Nanobody mutants against a Pseudoalteromonas globin

The surface that this nanobody covered was mainly one face of a helix, lined with both hydrophobic and polar side chains, on a globin domain-containing protein from Pseudoalteromonas. All structures and binding effects described here were computed, and only experiments could confirm them.

Target sequence: MSLSTAQKRLLQQNIKHLKPNFHQFTLQFHTLANKHSLHMTLPSQESINRRSYLLFCALNKVVMHLDDLKQVTPFIEYLANNLSFLNVTSQDIDNLTNAFMKTVESMQEPMSEQLKDAWQLATRLFANIVKCYLFSYSNVIPLQDNFAVRRTS

Starting nanobody sequence: QVQLVESGGGLVQPGGSLRLSCAASGFTSDAIIIGWYRQAPGKQRELVARFIAGVIKEYADSVKGRFTISGDNAKNTVYLQMNSLKPEDTAVYYCNAKEYPSSTGRGADEYWGQGTQVTVSS

A model of the two together, with the target as the first chain:
């Protein structure tokens, strides 16, 4: 479950096409996410849209550095911390991942099967990483409680 | 049922290399942290390296630059390549996995392998 060099290249090129219309991307994502019965409280569409440039930068960083701990870990820890305050469930993450994929597809029709497969794999990998960080708080297992100091530096 | 099977331990001279393998099976989730712990006689078990969701790698400071964790998704296997081995690396090495969310919906289900002995002796 790692992205091939070709898949990374496809995603990195494709994300450049999302930049000019990322405001529309965030609006569409919010619309599709609201079609799910989420346990979490989803931020307002206006709040998400006002942050669309920052969300694009975050997405771009993830796409460029999925397996690079120096570039991804601080963002994932920040995201997990913020999600913990919203009572996010594993099903919520799956539903948000599905909404993201439908948004990417809707903004870029038609997509090649290779590009679609690359996005599906990337979003599944990111979702799994987020779940690991978000749900790692356990009284049963002695794990570090602070992901920001984890041994990758 | 989740199973973790270690292999690759043995006796090696200082400066030598070994490659440990952990064959994993039976997970129901892809949100998994799998890695290696070690326990020397009279010491507490300590984290050596872990592989978060098959993407993010973390290492104990004592092994950085000498040990490399990797995975083969097709075989559900995680490896620990141990180079420049030192006598203080002598320990039983255990494969560990944490699967999220747990069957109870809280934290992780945790699994351990049987351990494999690594001995670094001149």
């Amino acid at each position: 479950m790692s992205l091939s060099t070709a898949q990374k290249r496809l995603l990195q090129q494709n994300i450049k096409h999302l930049k000019p219309n990322f405001h529309q991307f965030t609006l569409q994502f919010h619309t599709l996410a609201n079609k799910h019965s989420l346990h979490m409280t989803l931020p307002s569409q206006e709040s998400i849209n006002r942050r669309s440039y920052l969300l694009f930068c975050a997405l771009n960083k993830v796409v460029m550095h999925l397996d690079d701990l120096k570039q991804v870990t601080p963002f994932i820890e920040y995201l997990a911390n913020n999600l913990s305050f919203l009572n996010v469930t594993s099903q919520d993450i799956d539903n948000l991942t599905n909404a993201f994929m439908k948004t990417v597809e809707s903004m870029q029709e038609p997509m090649s099967e290779q590009l679609k497969d690359a996005w599906q794999l990337a979003t599944r990998l990111f979702a799994n990483i987020v779940k690991c960080y978000l749900f790692s708080y356990s009284n049963v297992i002695p794990l570090q409680d602070n992901f920001a100091v984890r041994r990758t530096s | 049922q989740v199973q973790l099977v270690e292999s690759g331990g043995g006796l090696v001279q200082p400066g030598g290399s070994l490659r440990l393998s952990c064959a994993a099976s039976g997970f129901t989730s892809d949100a998994i942290i799998i890695g290696w712990y070690r326990q020397a006689p009279g010491k507490q078990r300590e984290l050596v390296a872990r592989f978060i969701a098959g993407v993010i790698k973390e290492y104990a400071d004592s092994v950085k630059g000498r040990f490399t964790i990797s995975g083969d998704n097709a075989k559900n296997t995680v490896y620990l390549q141990m180079n420049s081995l030192k006598p203080e690396d002598t320990a039983v090495y255990y494969c560990n996995a944490k699967e999220y969310p747990s069957s109870t919906g809280r934290g992780a289900d945790e699994y351990w392998g049987q351990g494999t002995q690594v001995t670094v002796s001149s």

Residues are numbered sequentially along each chain, without an antibody numbering scheme. At the start, the binder's CDR1 residues A31 and I33 lay against target N128, K131 and C132. In CDR2, I52, A53, V55 and I56 together covered target L69, N128, I129, C132 and Y133. In CDR3, Y100 rested on target C132, F135 and S136. Every mutation was made in the binder, and each mutant was compared with the best design so far.

R50K, in CDR2, outperformed the starting design in silico and was kept. Lysine retained the positive charge on a smaller end group. Neither side chain held a stable contact with the target, so the contacts did not explain the gain.

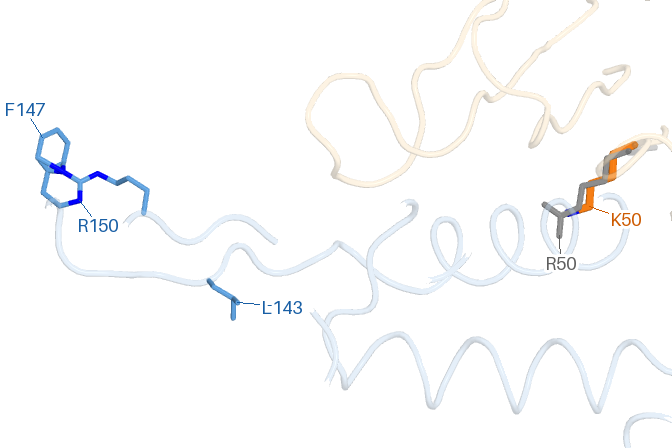
R50K near target L143, F147 and R150, with the old side chain in gray, the new one in orange and target residues in blue. Dashes in these pictures mark polar contacts in a single prediction; the discussion ignores those that don't recur across predictions.

With R106T, in CDR3, computed binding went down, and arginine stayed. The mutation traded a long, charged side chain for a short, neutral one. Neither engaged the target consistently, which left the cause unclear.

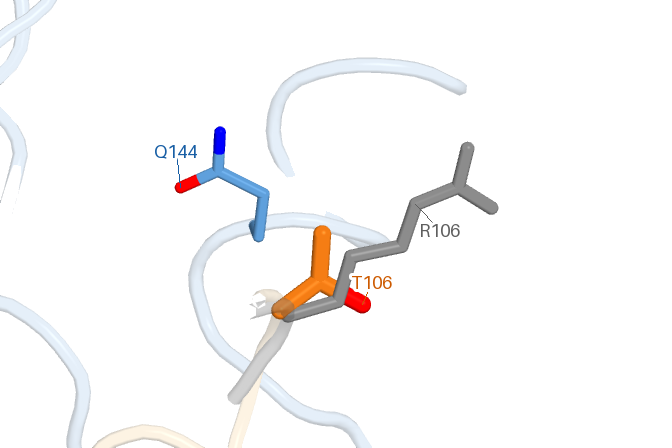
R106T near target Q144, with the old binder laid onto the new pose.

Y100F+D109Y, both in CDR3, was expected to enhance affinity, and the pair was carried forward. F100 covered target C132, F135 and S136 as tyrosine had, so those contacts did not need the hydroxyl. D109 had lacked a regular partner, whereas Y109 lay against target I141 and L143, a hydrophobic patch better suited to a ring than to a carboxylate. The pose shifted, bringing binder E110 onto target V140 and binder Y111 onto target L143. Binder N73 lost its hydrogen bond to the target M1 backbone, and binder P101 left target S90 and F135. The added hydrophobic contact may have outweighed these losses, but neither mutation was tested alone.

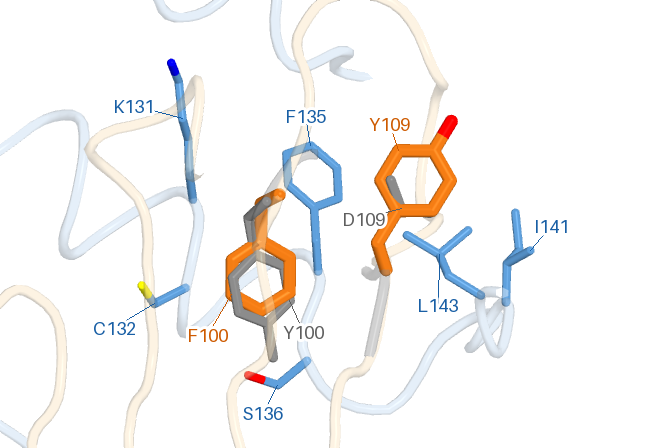
Y100F+D109Y with target C132, F135, S136, I141 and L143, the old binder laid onto the new pose.

R106Y left computed binding about the same and was not adopted. By now binder R106 rested on target F135, and its backbone formed a hydrogen bond with target S138. Tyrosine sat against target T89 instead, in a shifted pose, apparently exchanging one set of contacts for another of similar value.

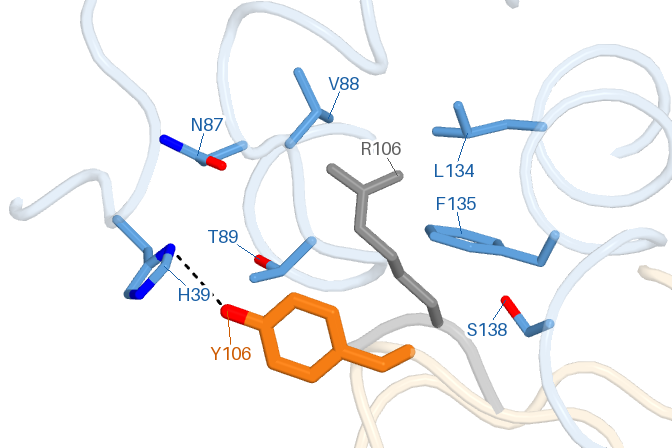
R106Y with target N87, T89, F135 and S138.

A31N+Y109S, spanning CDR1 and CDR3, underperformed by a wide margin in silico and was discarded. The mutant could not be placed reliably on the target. A31 had fitted against target N128 and K131, and Y109 against target I141 and L143. Asparagine may have crowded the first site, or serine may have left the second uncovered; the two effects could not be separated.

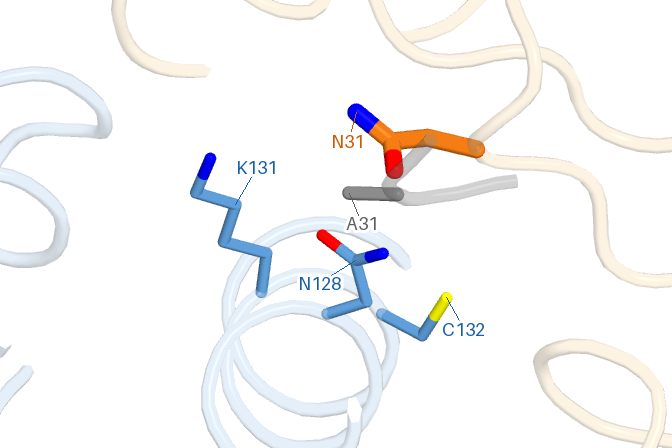
A31N with target N128, K131 and C132.

F100L was expected to reduce affinity, so phenylalanine remained. Leucine still touched target C132 and F135 but no longer reached S136. The smaller, branched side chain probably covered this part of the helix less fully than the flat ring, with nothing else to make up the difference.

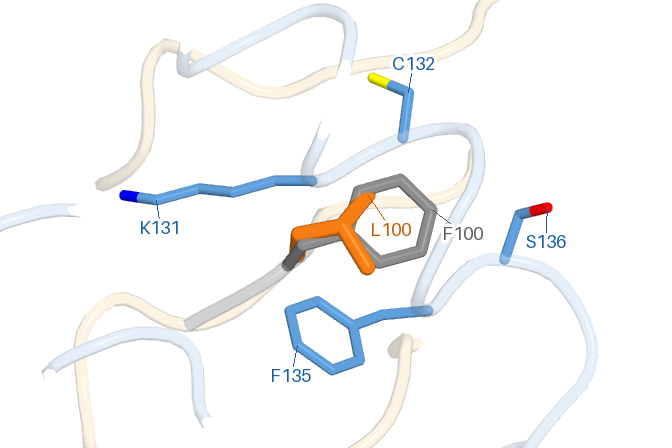
F100L with target K131, C132, F135 and S136.

Computed binding fell sharply with I56K, in CDR2, and the mutation was dropped. Isoleucine had nestled against target L69 and I129, while the lysine mutant had no dependable binding pose. A charge between these two aliphatic side chains would plausibly be costly, since it would lose water without gaining a polar partner.

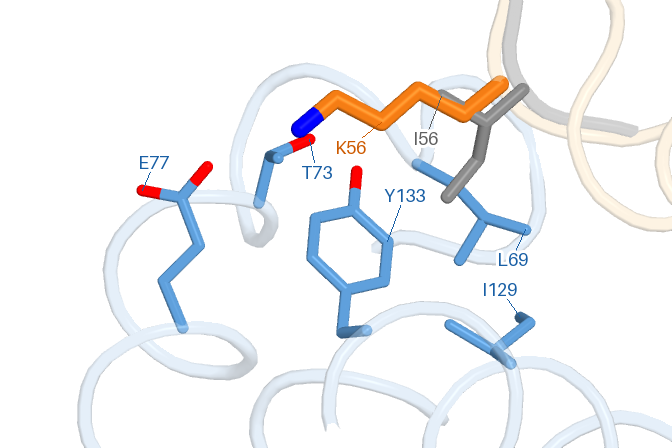
I56K with target L69, T73 and I129, the mutant laid onto the earlier design's pose.

S102F+S103T, in CDR3, underperformed in silico and was set aside. Both serines had only grazed target S90 and Q91, with S102 also near target D94. In a shifted pose, the F102 backbone formed a hydrogen bond with target S90, and T103 paired backbone to backbone with target Q91. These bonds brought no net benefit, perhaps because the larger side chains displaced the loop or because a phenyl ring suited this polar patch poorly.

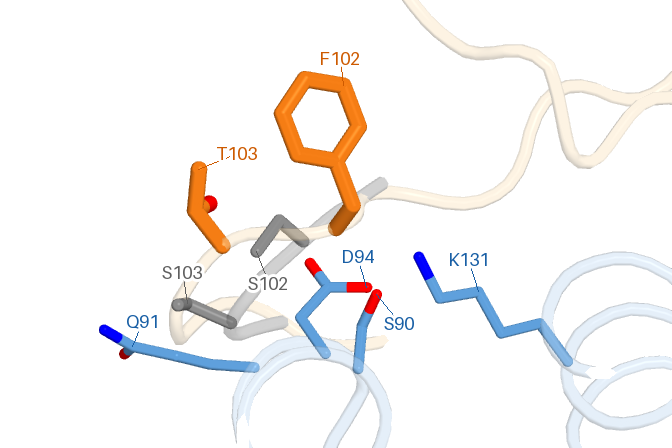
S102F+S103T with target S90, Q91, D94 and K131.

A31T lowered computed binding, and alanine was retained. Threonine kept the contacts with target N128 and K131 and added a hydrogen bond to N128, but the pose moved. This suggested little room against the helix, which would also fit the earlier mutant containing asparagine here.

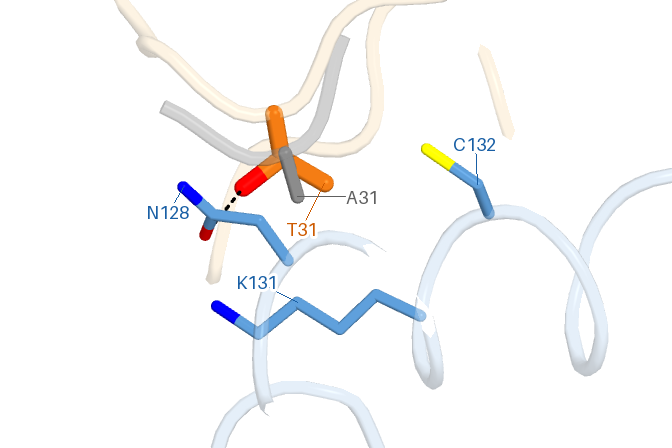
A31T with target N128, K131 and C132.

S102L was expected to reduce affinity and was not kept. Like serine, leucine only brushed target S90, Q91 and D94, and it added a glancing contact with target K131. These polar neighbours probably offered little to a hydrophobic side chain, as with phenylalanine before.

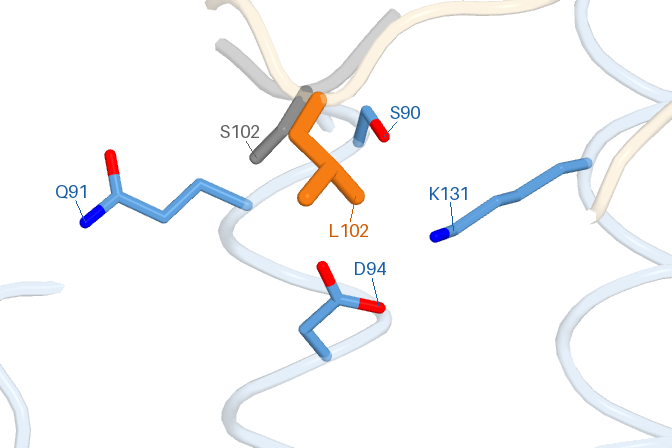
S102L with target S90, Q91, D94 and K131.

For D30F, in CDR1, computed binding dropped steeply, and aspartate stayed. D30 had sat at the rim, in light contact with target M1 and N128. F30 lay on target C132 and Y133 in a different pose altogether. Binder I33, I52 and F100 had previously covered that spot, so the new contact probably came at the expense of the established interface.

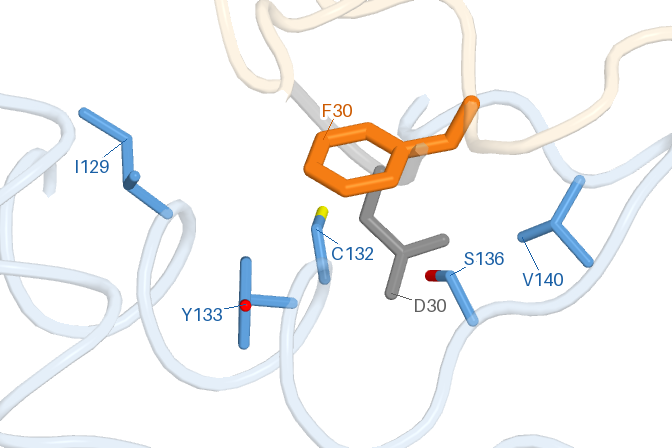
D30F with target I129, C132, Y133 and S136, the old binder laid onto the new pose.

T104L, in CDR3, outperformed the best design so far in silico and took its place. Threonine had made no lasting contact, and leucine only skimmed target I141. Elsewhere, binder K50 gained a hydrogen bond to target Y137, binder K98 met target V140, and binder F100 extended to target K131. The benefit may therefore have been indirect, arising from how the loop settled.

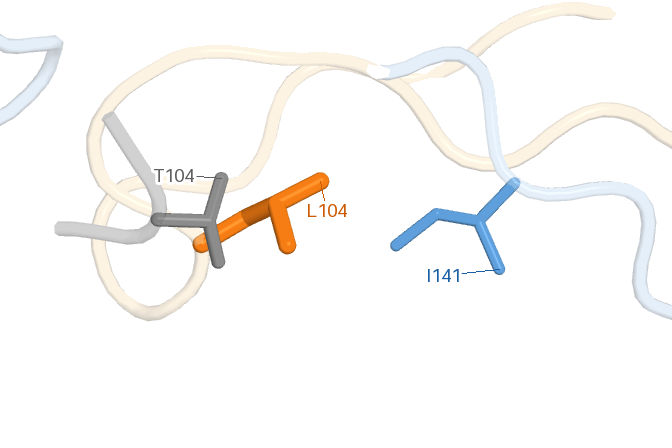
T104L with target I141.

F100T+S102R made little difference to computed binding and was not carried forward. F100 had covered target K131, C132, F135 and S136, while threonine reached only F135. S102 had by then formed hydrogen bonds with target S90 and D94; arginine instead lay against target Q91, hydrogen-bonded to it and made a salt bridge with D94. Binder I33 and K98 gained contact with target S136, and binder A108 paired with the target F135 backbone. Binder D30 lost its backbone bond to target N128, and binder V55 left target I129. The gains may have offset the missing ring, though neither mutation was isolated.

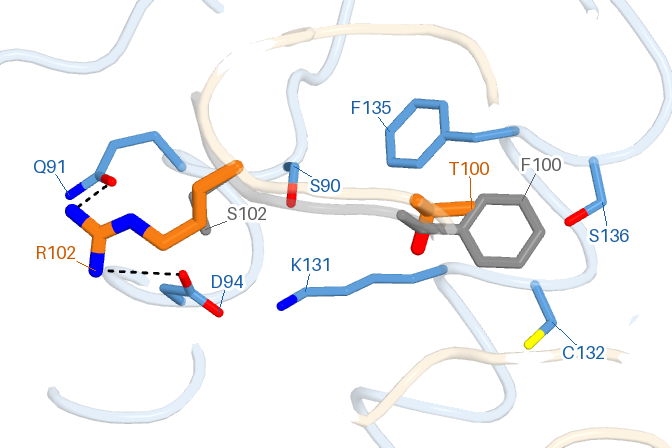
F100T+S102R with target S90, Q91, D94, K131, C132, F135 and S136.

I32L, in CDR1, performed about equally in silico, so isoleucine remained. Both isomers made only marginal contact with target C132. Binder D30 gained a salt bridge with target R124 and a hydrogen bond to target N128, and binder K98 touched target S136, without any clear predicted benefit.

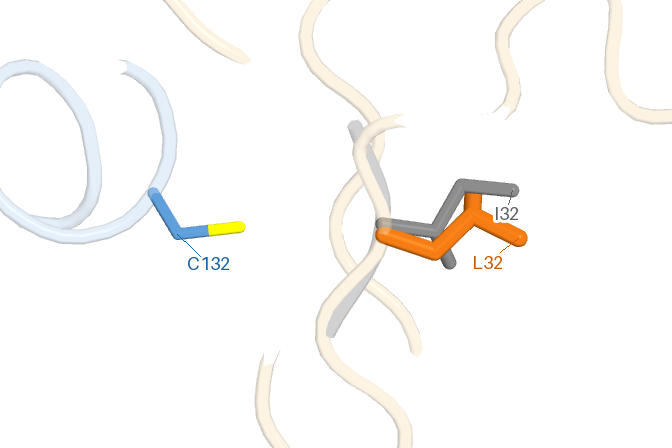
I32L with target C132.

D30Y was expected to reduce affinity greatly and was discarded. The D30 backbone had formed a hydrogen bond with target N128, whereas the tyrosine mutant yielded no reliable pose. Together with D30F, this suggested that the position tolerated a bulky ring poorly, or benefited from a negative charge near target R124.

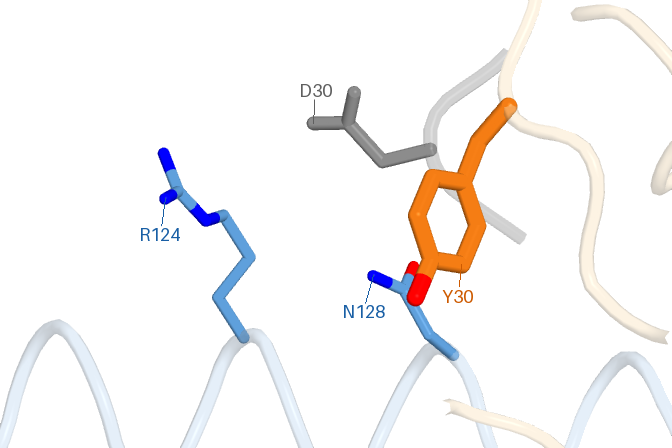
D30Y with target R124 and N128, the mutant laid onto the earlier design's pose.

The best design overall was R50K+Y100F+T104L+D109Y. It far outperformed the starting nanobody in silico, and its interface was predicted with confidence.

Final nanobody sequence: QVQLVESGGGLVQPGGSLRLSCAASGFTSDAIIIGWYRQAPGKQRELVAKFIAGVIKEYADSVKGRFTISGDNAKNTVYLQMNSLKPEDTAVYYCNAKEFPSSLGRGAYEYWGQGTQVTVSS

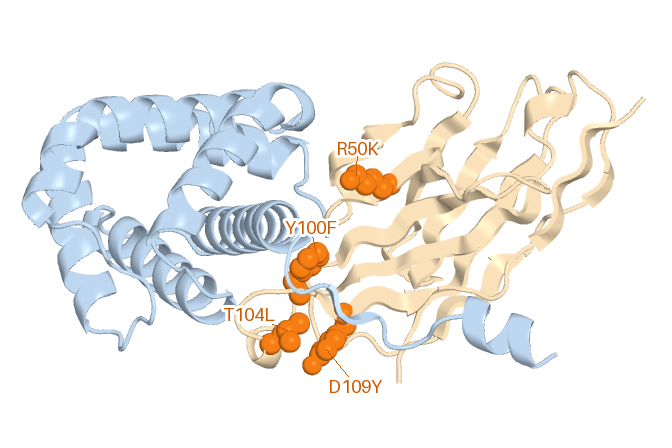
The final complex, with the target in pale blue, the binder in pale orange and the side chains that differ from the start as orange spheres.

On this target, the predictions favored hydrophobic coverage of the helix from N128 to S136 and of nearby L69. Binder I33, I52, A53, V55 and I56 supplied it, along with position 100, where phenylalanine did better than leucine. A second patch, target V140 to Q144, was held by binder Y109, E110 and Y111, with backbone hydrogen bonds from A108, E110 and W112. The preferred designs also had lysine at binder position 50, leucine at 104, a small residue at 31, aspartate at 30 and a polar side chain at 102, facing target S90 and D94. The predictions argued against aromatic rings at 30, a positive charge at 56, extra bulk at 31, hydrophobic residues at 102 and threonine at 106.